# Shaping a nanobody against alkylmercury lyase

The target, alkylmercury lyase from Actinomycetota: MIEVLYFDGCPSHEVFMPRLRALLDAAGIEDPIHEQAVETDVDAQAHRFLGSPTLRIDGVDVDPTAAHPTDYGLQCRLYPTPDGVRGTPPDEWILAALQRRGAALTAD

The starting binder, a nanobody (VHH): QLQLVESGGGLVQAGGSLRLSCTASGSSNIMGWFRQGPGKEREFVAVINWSGRSKYYVDSVKGRFTISRDNAKNTLYLQMNSLKSEDTAVYYCAALDAYTDSWDYWGKGTRVTVSS

The site on the target consists mostly of loops, including L50 and much of the stretches from D71 to P80 and V85 to T88. Helices contribute P11, S12, V15 and R19. Residues are numbered sequentially along each chain, without an antibody numbering scheme.

None of these binders has been made or tested, so all structures and binding effects are predictions. Each design adds substitutions to the template, the best design so far, which is initially the starting nanobody.

## 1. Y99R

What happens when binder Y99, which rests against target V15, becomes arginine?

The substitution is predicted to be neutral, and the template stays. R99 only grazes V15, which suggests that the ring's contact with this helix contributes little.

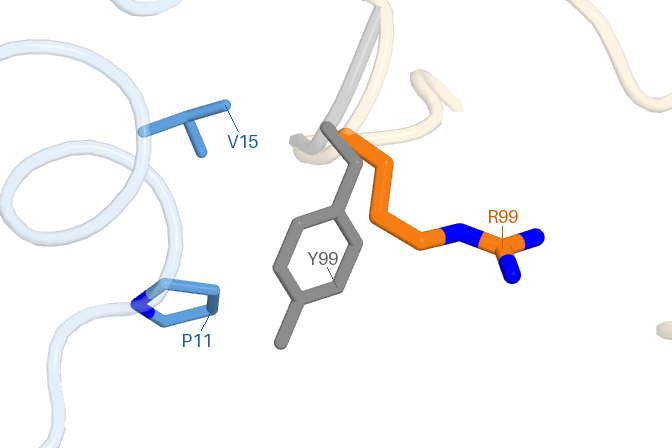
Y99R near target P11 and V15, with the old side chain in gray, the new one in orange and target residues in blue. In every panel, a dashed line is a polar contact in that particular model; only those that persist from model to model count as bonds in the text.

## 2. I30P/S54I

Binder I30 lies against target C76 and L78, while binder S54 hydrogen-bonds to target D71 and also touches L78. How do proline at 30 and isoleucine at 54 fare?

The pair is predicted to impair binding severely and is dropped. No reliable bound structure emerges. Proline may distort the binder's loop, and isoleucine cannot supply serine's hydrogen bond, but either substitution could be responsible.

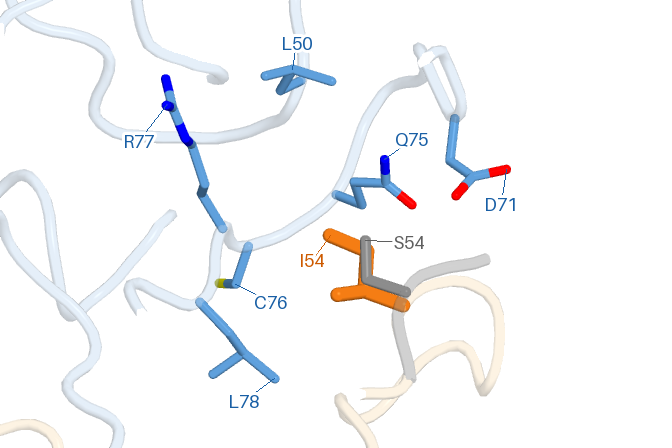
S54I among target L50, D71, Q75, C76, R77 and L78.

## 3. N29D/R53I

Binder N29 touches target C76. Binder R53 forms a salt bridge with target D41, hydrogen-bonds to the backbone of target Y72 and leans on G73 and Q75. What do aspartate at 29 and isoleucine at 53 bring?

Together they are predicted to improve binding, and this design becomes the template. D29 still touches C76, while I53 gives up arginine's polar bonds and sits against target D71 and Q75. Nonpolar packing may suit this spot better than a flexible, charged side chain, though the effects of the two substitutions cannot be separated.

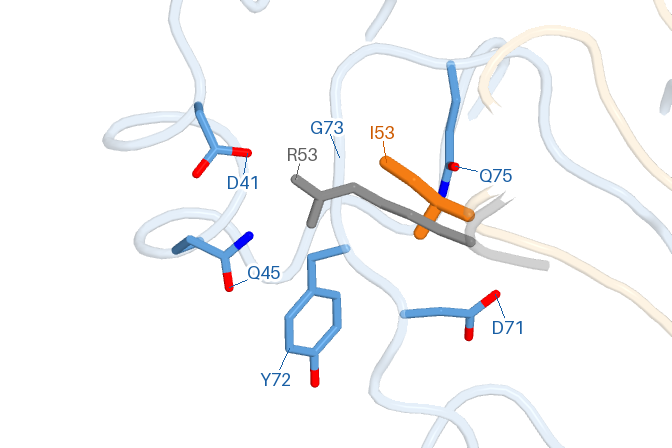
R53I with target D41, Q45, D71, Y72, G73 and Q75.

## 4. I30F/S54N

Binder I30 contacts target C76 and L78, and binder S54, also beside L78, now hydrogen-bonds to target D71 and Q75. What if they become phenylalanine and asparagine?

This design is predicted to be strongly deleterious and is set aside. F30 adds a contact with target R77, but N54 keeps only the packing on L78, and binder Y99 parts from target V15. Losing serine's hydrogen bonds is a plausible cause, as is a shift forced by the bulky ring.

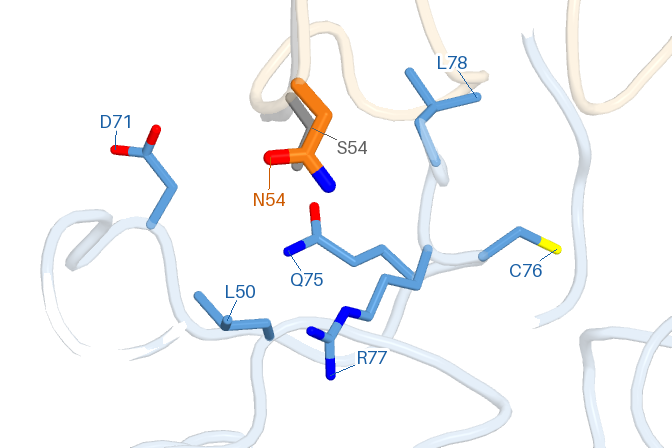
S54N beside target L50, D71 and Q75 through L78.

## 5. V47I/I53L

Binder V47 meets target L78 and V85, and binder I53 meets target D71 and Q75. What is the effect of isoleucine at 47 with leucine at 53?

These substitutions are predicted to diminish binding, so the template stands. I47 keeps the same partners, whereas L53 touches only Q75. Binder A98 gains target S12, but binder F44 loses V85 and binder S54 loses its bond to Q75. The altered shapes may nudge the interface out of register, with neither substitution clearly to blame.

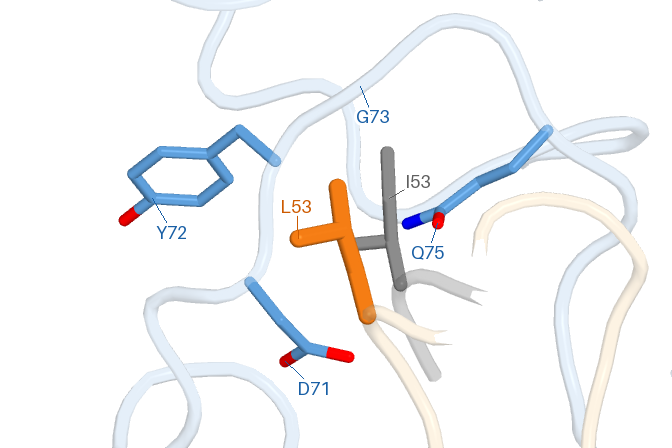
I53L next to target D71, Y72, G73 and Q75.

## 6. A98L

How does leucine do in place of binder A98, which touches target P11?

It is predicted to boost binding and joins the template. L98 still contacts P11, and binder D101 loses its packing against target T88. The contacts do not explain the gain by themselves, but the larger side chain probably buries more nonpolar surface against the proline.

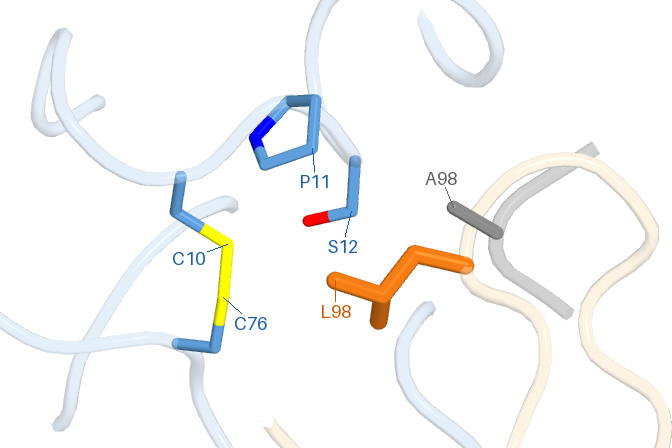
A98L with target C10, P11, S12 and C76.

## 7. Y56I

Binder Y56 lies across target L78 and P80. What follows from exchanging its ring for isoleucine?

The exchange is predicted to be beneficial and is carried forward. I56 retains those partners and also reaches target V85. Meanwhile, binder D101 gains a backbone hydrogen bond to target R86 and recovers its packing against target T88. Isoleucine's particular branched shape seems to fit this hydrophobic patch well.

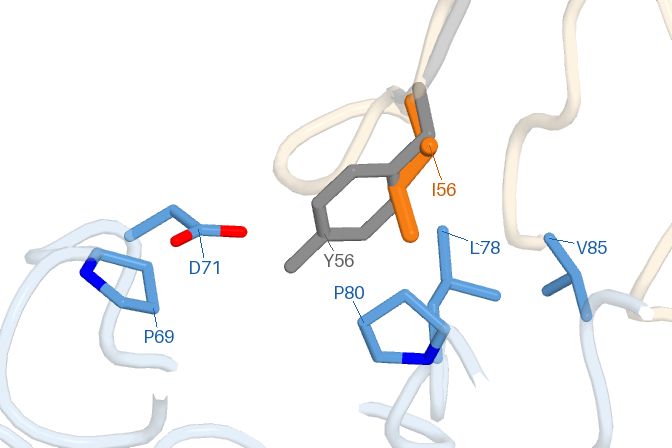
Y56I among target P69, D71, L78, P80 and V85.

## 8. I53Y

What does tyrosine do at binder position 53, where isoleucine rests on target D71 and Q75?

Predicted binding is about the same, and the template keeps I53. Y53 lies against target G73 and Q75. Its ring may offer a comparable packing surface, and direct contact with D71 appears dispensable at this position.

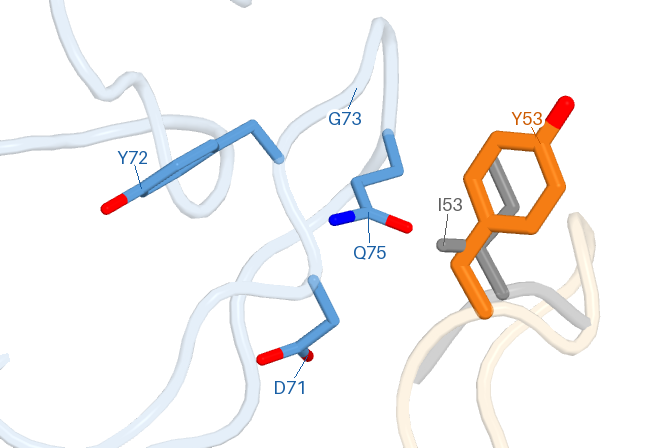
I53Y beside target D71, Y72, G73 and Q75.

## 9. Y99V

In the current template, binder Y99 touches target P11 and V15. How does the smaller valine compare?

Valine is predicted to be neutral and is not adopted. V99 hardly reaches V15, and binder D101 loses its packing against target T88. As with arginine, giving up the ring seems to cost little.

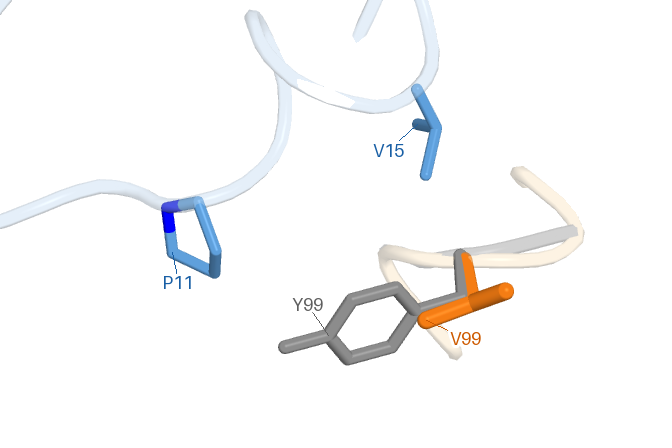
Y99V near target P11 and V15.

## 10. L96T/L98T

Binder L96 leans on target R86, and binder L98 now contacts target P11 and C76. What if both leucines become threonine?

The double substitution is predicted to diminish binding greatly, so both leucines stay. The binder cannot be placed on the target with confidence. Shorter, more polar side chains probably leave hydrophobic surface uncovered, although each position's share of the loss is unknown.

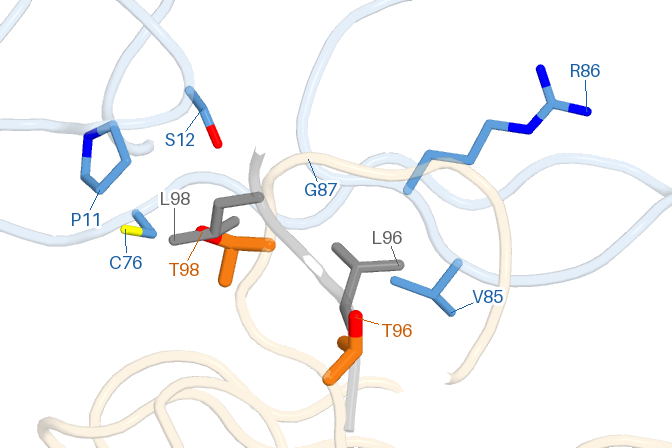
L96T/L98T with target P11, S12, C76, V85, R86 and G87.

## 11. Y99M/D101F

Binder Y99 touches target P11 and V15. Binder D101 nestles along target R86, G87 and T88, with a backbone hydrogen bond to R86 and further bonds to the G87 and T88 backbones and the T88 side chain. What comes of methionine at 99 and phenylalanine at 101?

The combination is predicted to be highly deleterious and is discarded. It yields no trustworthy model of the complex. Since position 99 tolerates other substitutions, the likelier cause is D101F, whose bulky ring cannot reproduce aspartate's hydrogen bonds. No design tests it alone, however.

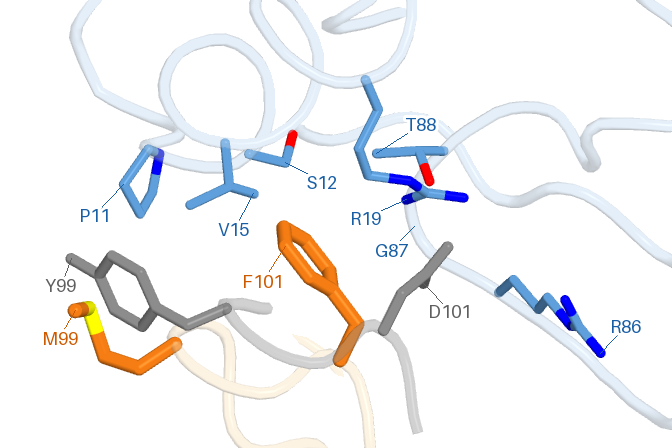
Y99M/D101F with target P11, S12, V15, R19 and R86 through T88.

## 12. W103M

Binder W103 hydrogen-bonds to the backbone of target V85. How does methionine behave there?

It is predicted to impair binding sharply, and the template is unchanged. M103 only brushes V85, binder I56 loses its contact with V85, and binder Y99 loses target P11. Methionine lacks tryptophan's ring NH and broad surface, which may help seat the surrounding interface.

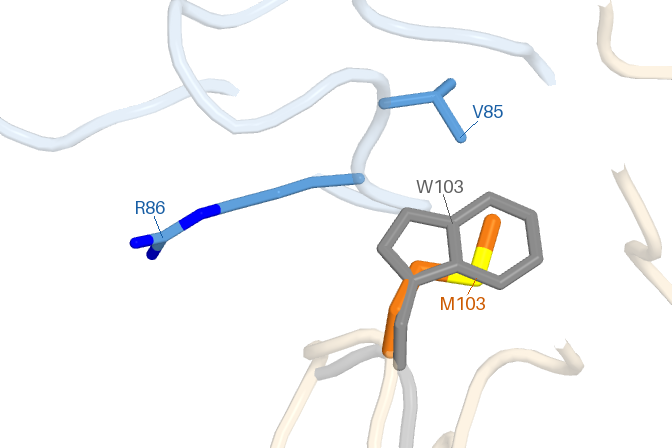
W103M beside target V85 and R86.

## 13. I53T

What happens when threonine replaces binder I53, which sits against target D71 and Q75?

This substitution is predicted to be strongly deleterious, so I53 remains. T53 forms a hydrogen bond to Q75, but isoleucine's packing disappears, as does the backbone bond from binder D101 to target R86. Taken with the tyrosine design, this suggests that a sizeable, largely nonpolar surface is worth more here than an added hydrogen bond.

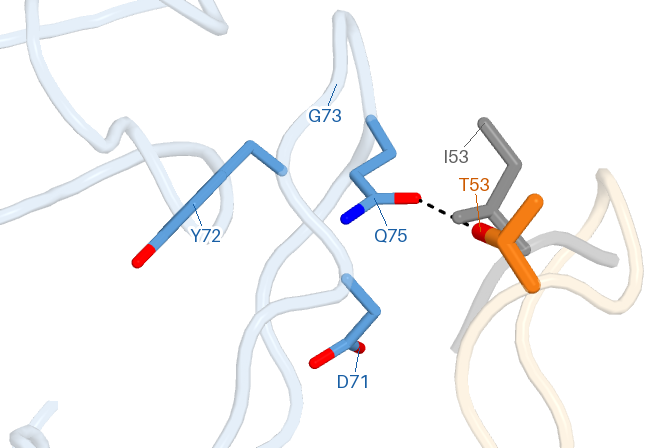
I53T with target D71, Y72, G73 and Q75.

## 14. K55S

Binder K55 makes only glancing contact with target L78. What does serine change?

Serine is predicted to diminish binding and is not kept. S55 has the same marginal contact with L78, so the contacts leave this outcome unexplained.

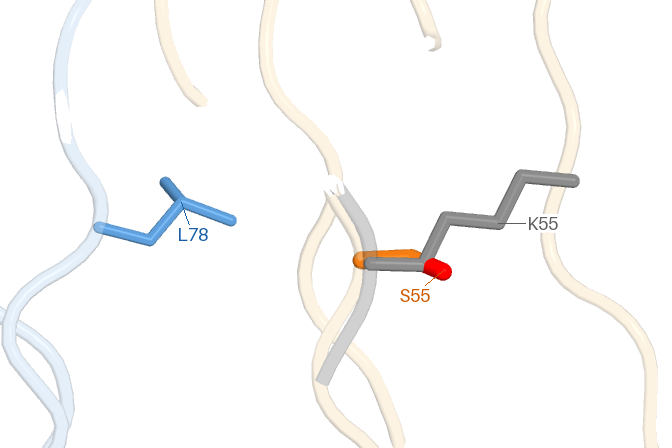
K55S near target L78.

## 15. W103L

How does leucine fare in place of binder W103, the hydrogen-bond partner of the target's V85 backbone?

The design is predicted to impair binding, and tryptophan stays. L103 packs against V85 without the hydrogen bond, and binder I56 loses V85. Elsewhere, binder I30 reaches V85, binder F34 meets target G84, and binder D101 forms a salt bridge with target R19. These gains may explain why leucine costs less than methionine.

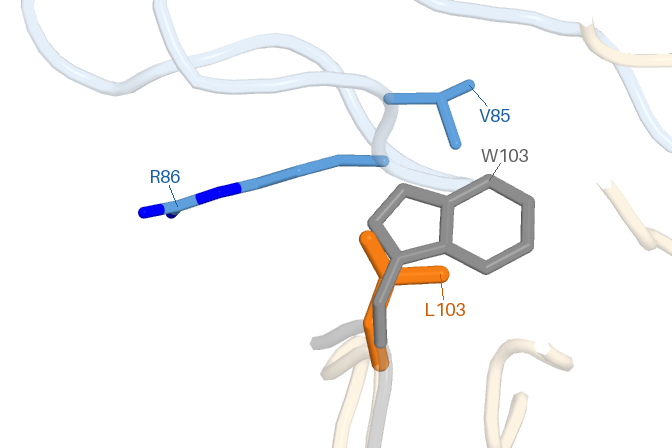
W103L next to target V85 and R86.

## 16. I56L/L96F

Binder I56 covers target L78, P80 and V85, while binder L96 touches target R86. What results from leucine at 56 and phenylalanine at 96?

Together they are predicted to diminish binding steeply, and neither is kept. L56 no longer reaches V85. F96 touches target R86 and G87, while binder D101 gains a salt bridge to R86 but stops packing against G87. A poorer fit at 56, crowding of D101 by the new ring, or both could be the cause.

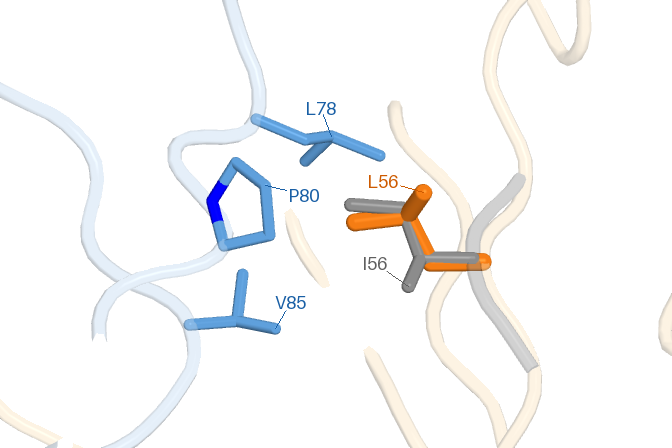
I56L with target L78, P80 and V85.

## 17. I53R/I56Y

Binder I53 contacts target D71 and Q75, and binder I56 contacts target L78, P80 and V85. What if both return to their starting residues?

The reversal is predicted to impair binding greatly, so the template holds. R53 regains its salt bridge to target D41 and its bond to the target's Y72 backbone, yet Y56 misses V85 and binder S54 loses its bond to Q75. The restored polar contacts apparently cannot make up for what the isoleucines jointly provide.

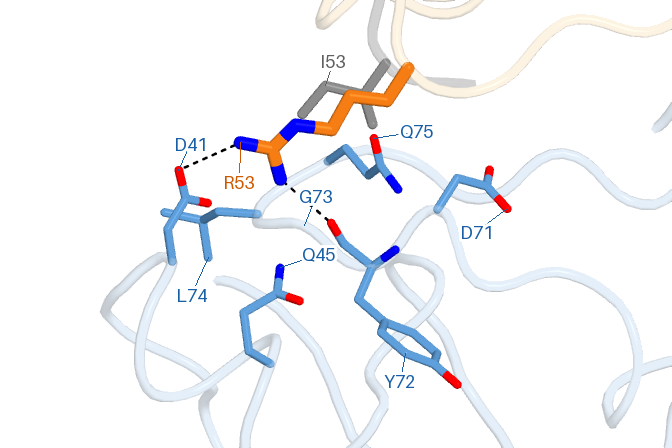
I53R among target D41, Q45 and D71 through Q75.

## Which design comes out on top?

The best is design 7, which carries N29D/R53I/Y56I/A98L. These substitutions together are predicted to improve binding greatly over the starting nanobody, and the interface is modelled with confidence.

Its sequence: QLQLVESGGGLVQAGGSLRLSCTASGSSDIMGWFRQGPGKEREFVAVINWSGISKIYVDSVKGRFTISRDNAKNTLYLQMNSLKSEDTAVYYCAALDLYTDSWDYWGKGTRVTVSS

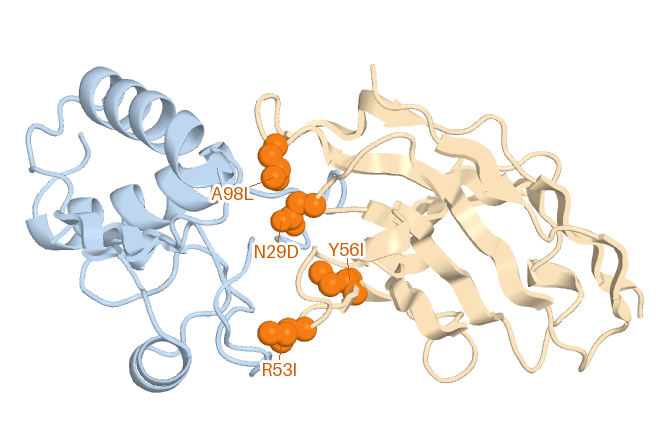
The final complex, with the target in pale blue, the binder in pale orange and side chains that differ from the start as orange spheres.

## What does this target want from a binder?

The predictions favor aliphatic side chains over the target's C76, L78, P80 and V85, supplied by binder I30, V47 and I56. Shape appears to matter, since isoleucine at 56 reaches V85 where tyrosine and leucine do not. They also favor binder L98 against target P11, and isoleucine or tyrosine at binder position 53 against target Q75.

Around this packing, the favored designs preserve hydrogen bonds to the target's loops. Binder N49, S51 and S54 engage target Q75, with S54 also bonding to target D71. Binder D101 holds target R86 through T88, and binder W103 bonds to the backbone of target V85. Binder position 99 is more permissive, accepting arginine or valine with little predicted change.

In the binder, the predictions argue against threonine at 53, serine at 55, and methionine or leucine at 103. They also suggest keeping I30, V47, S54, L96 and D101, although that evidence comes only from paired substitutions. A new hydrogen bond or salt bridge does not rescue predicted binding in the designs that give up existing packing along the way.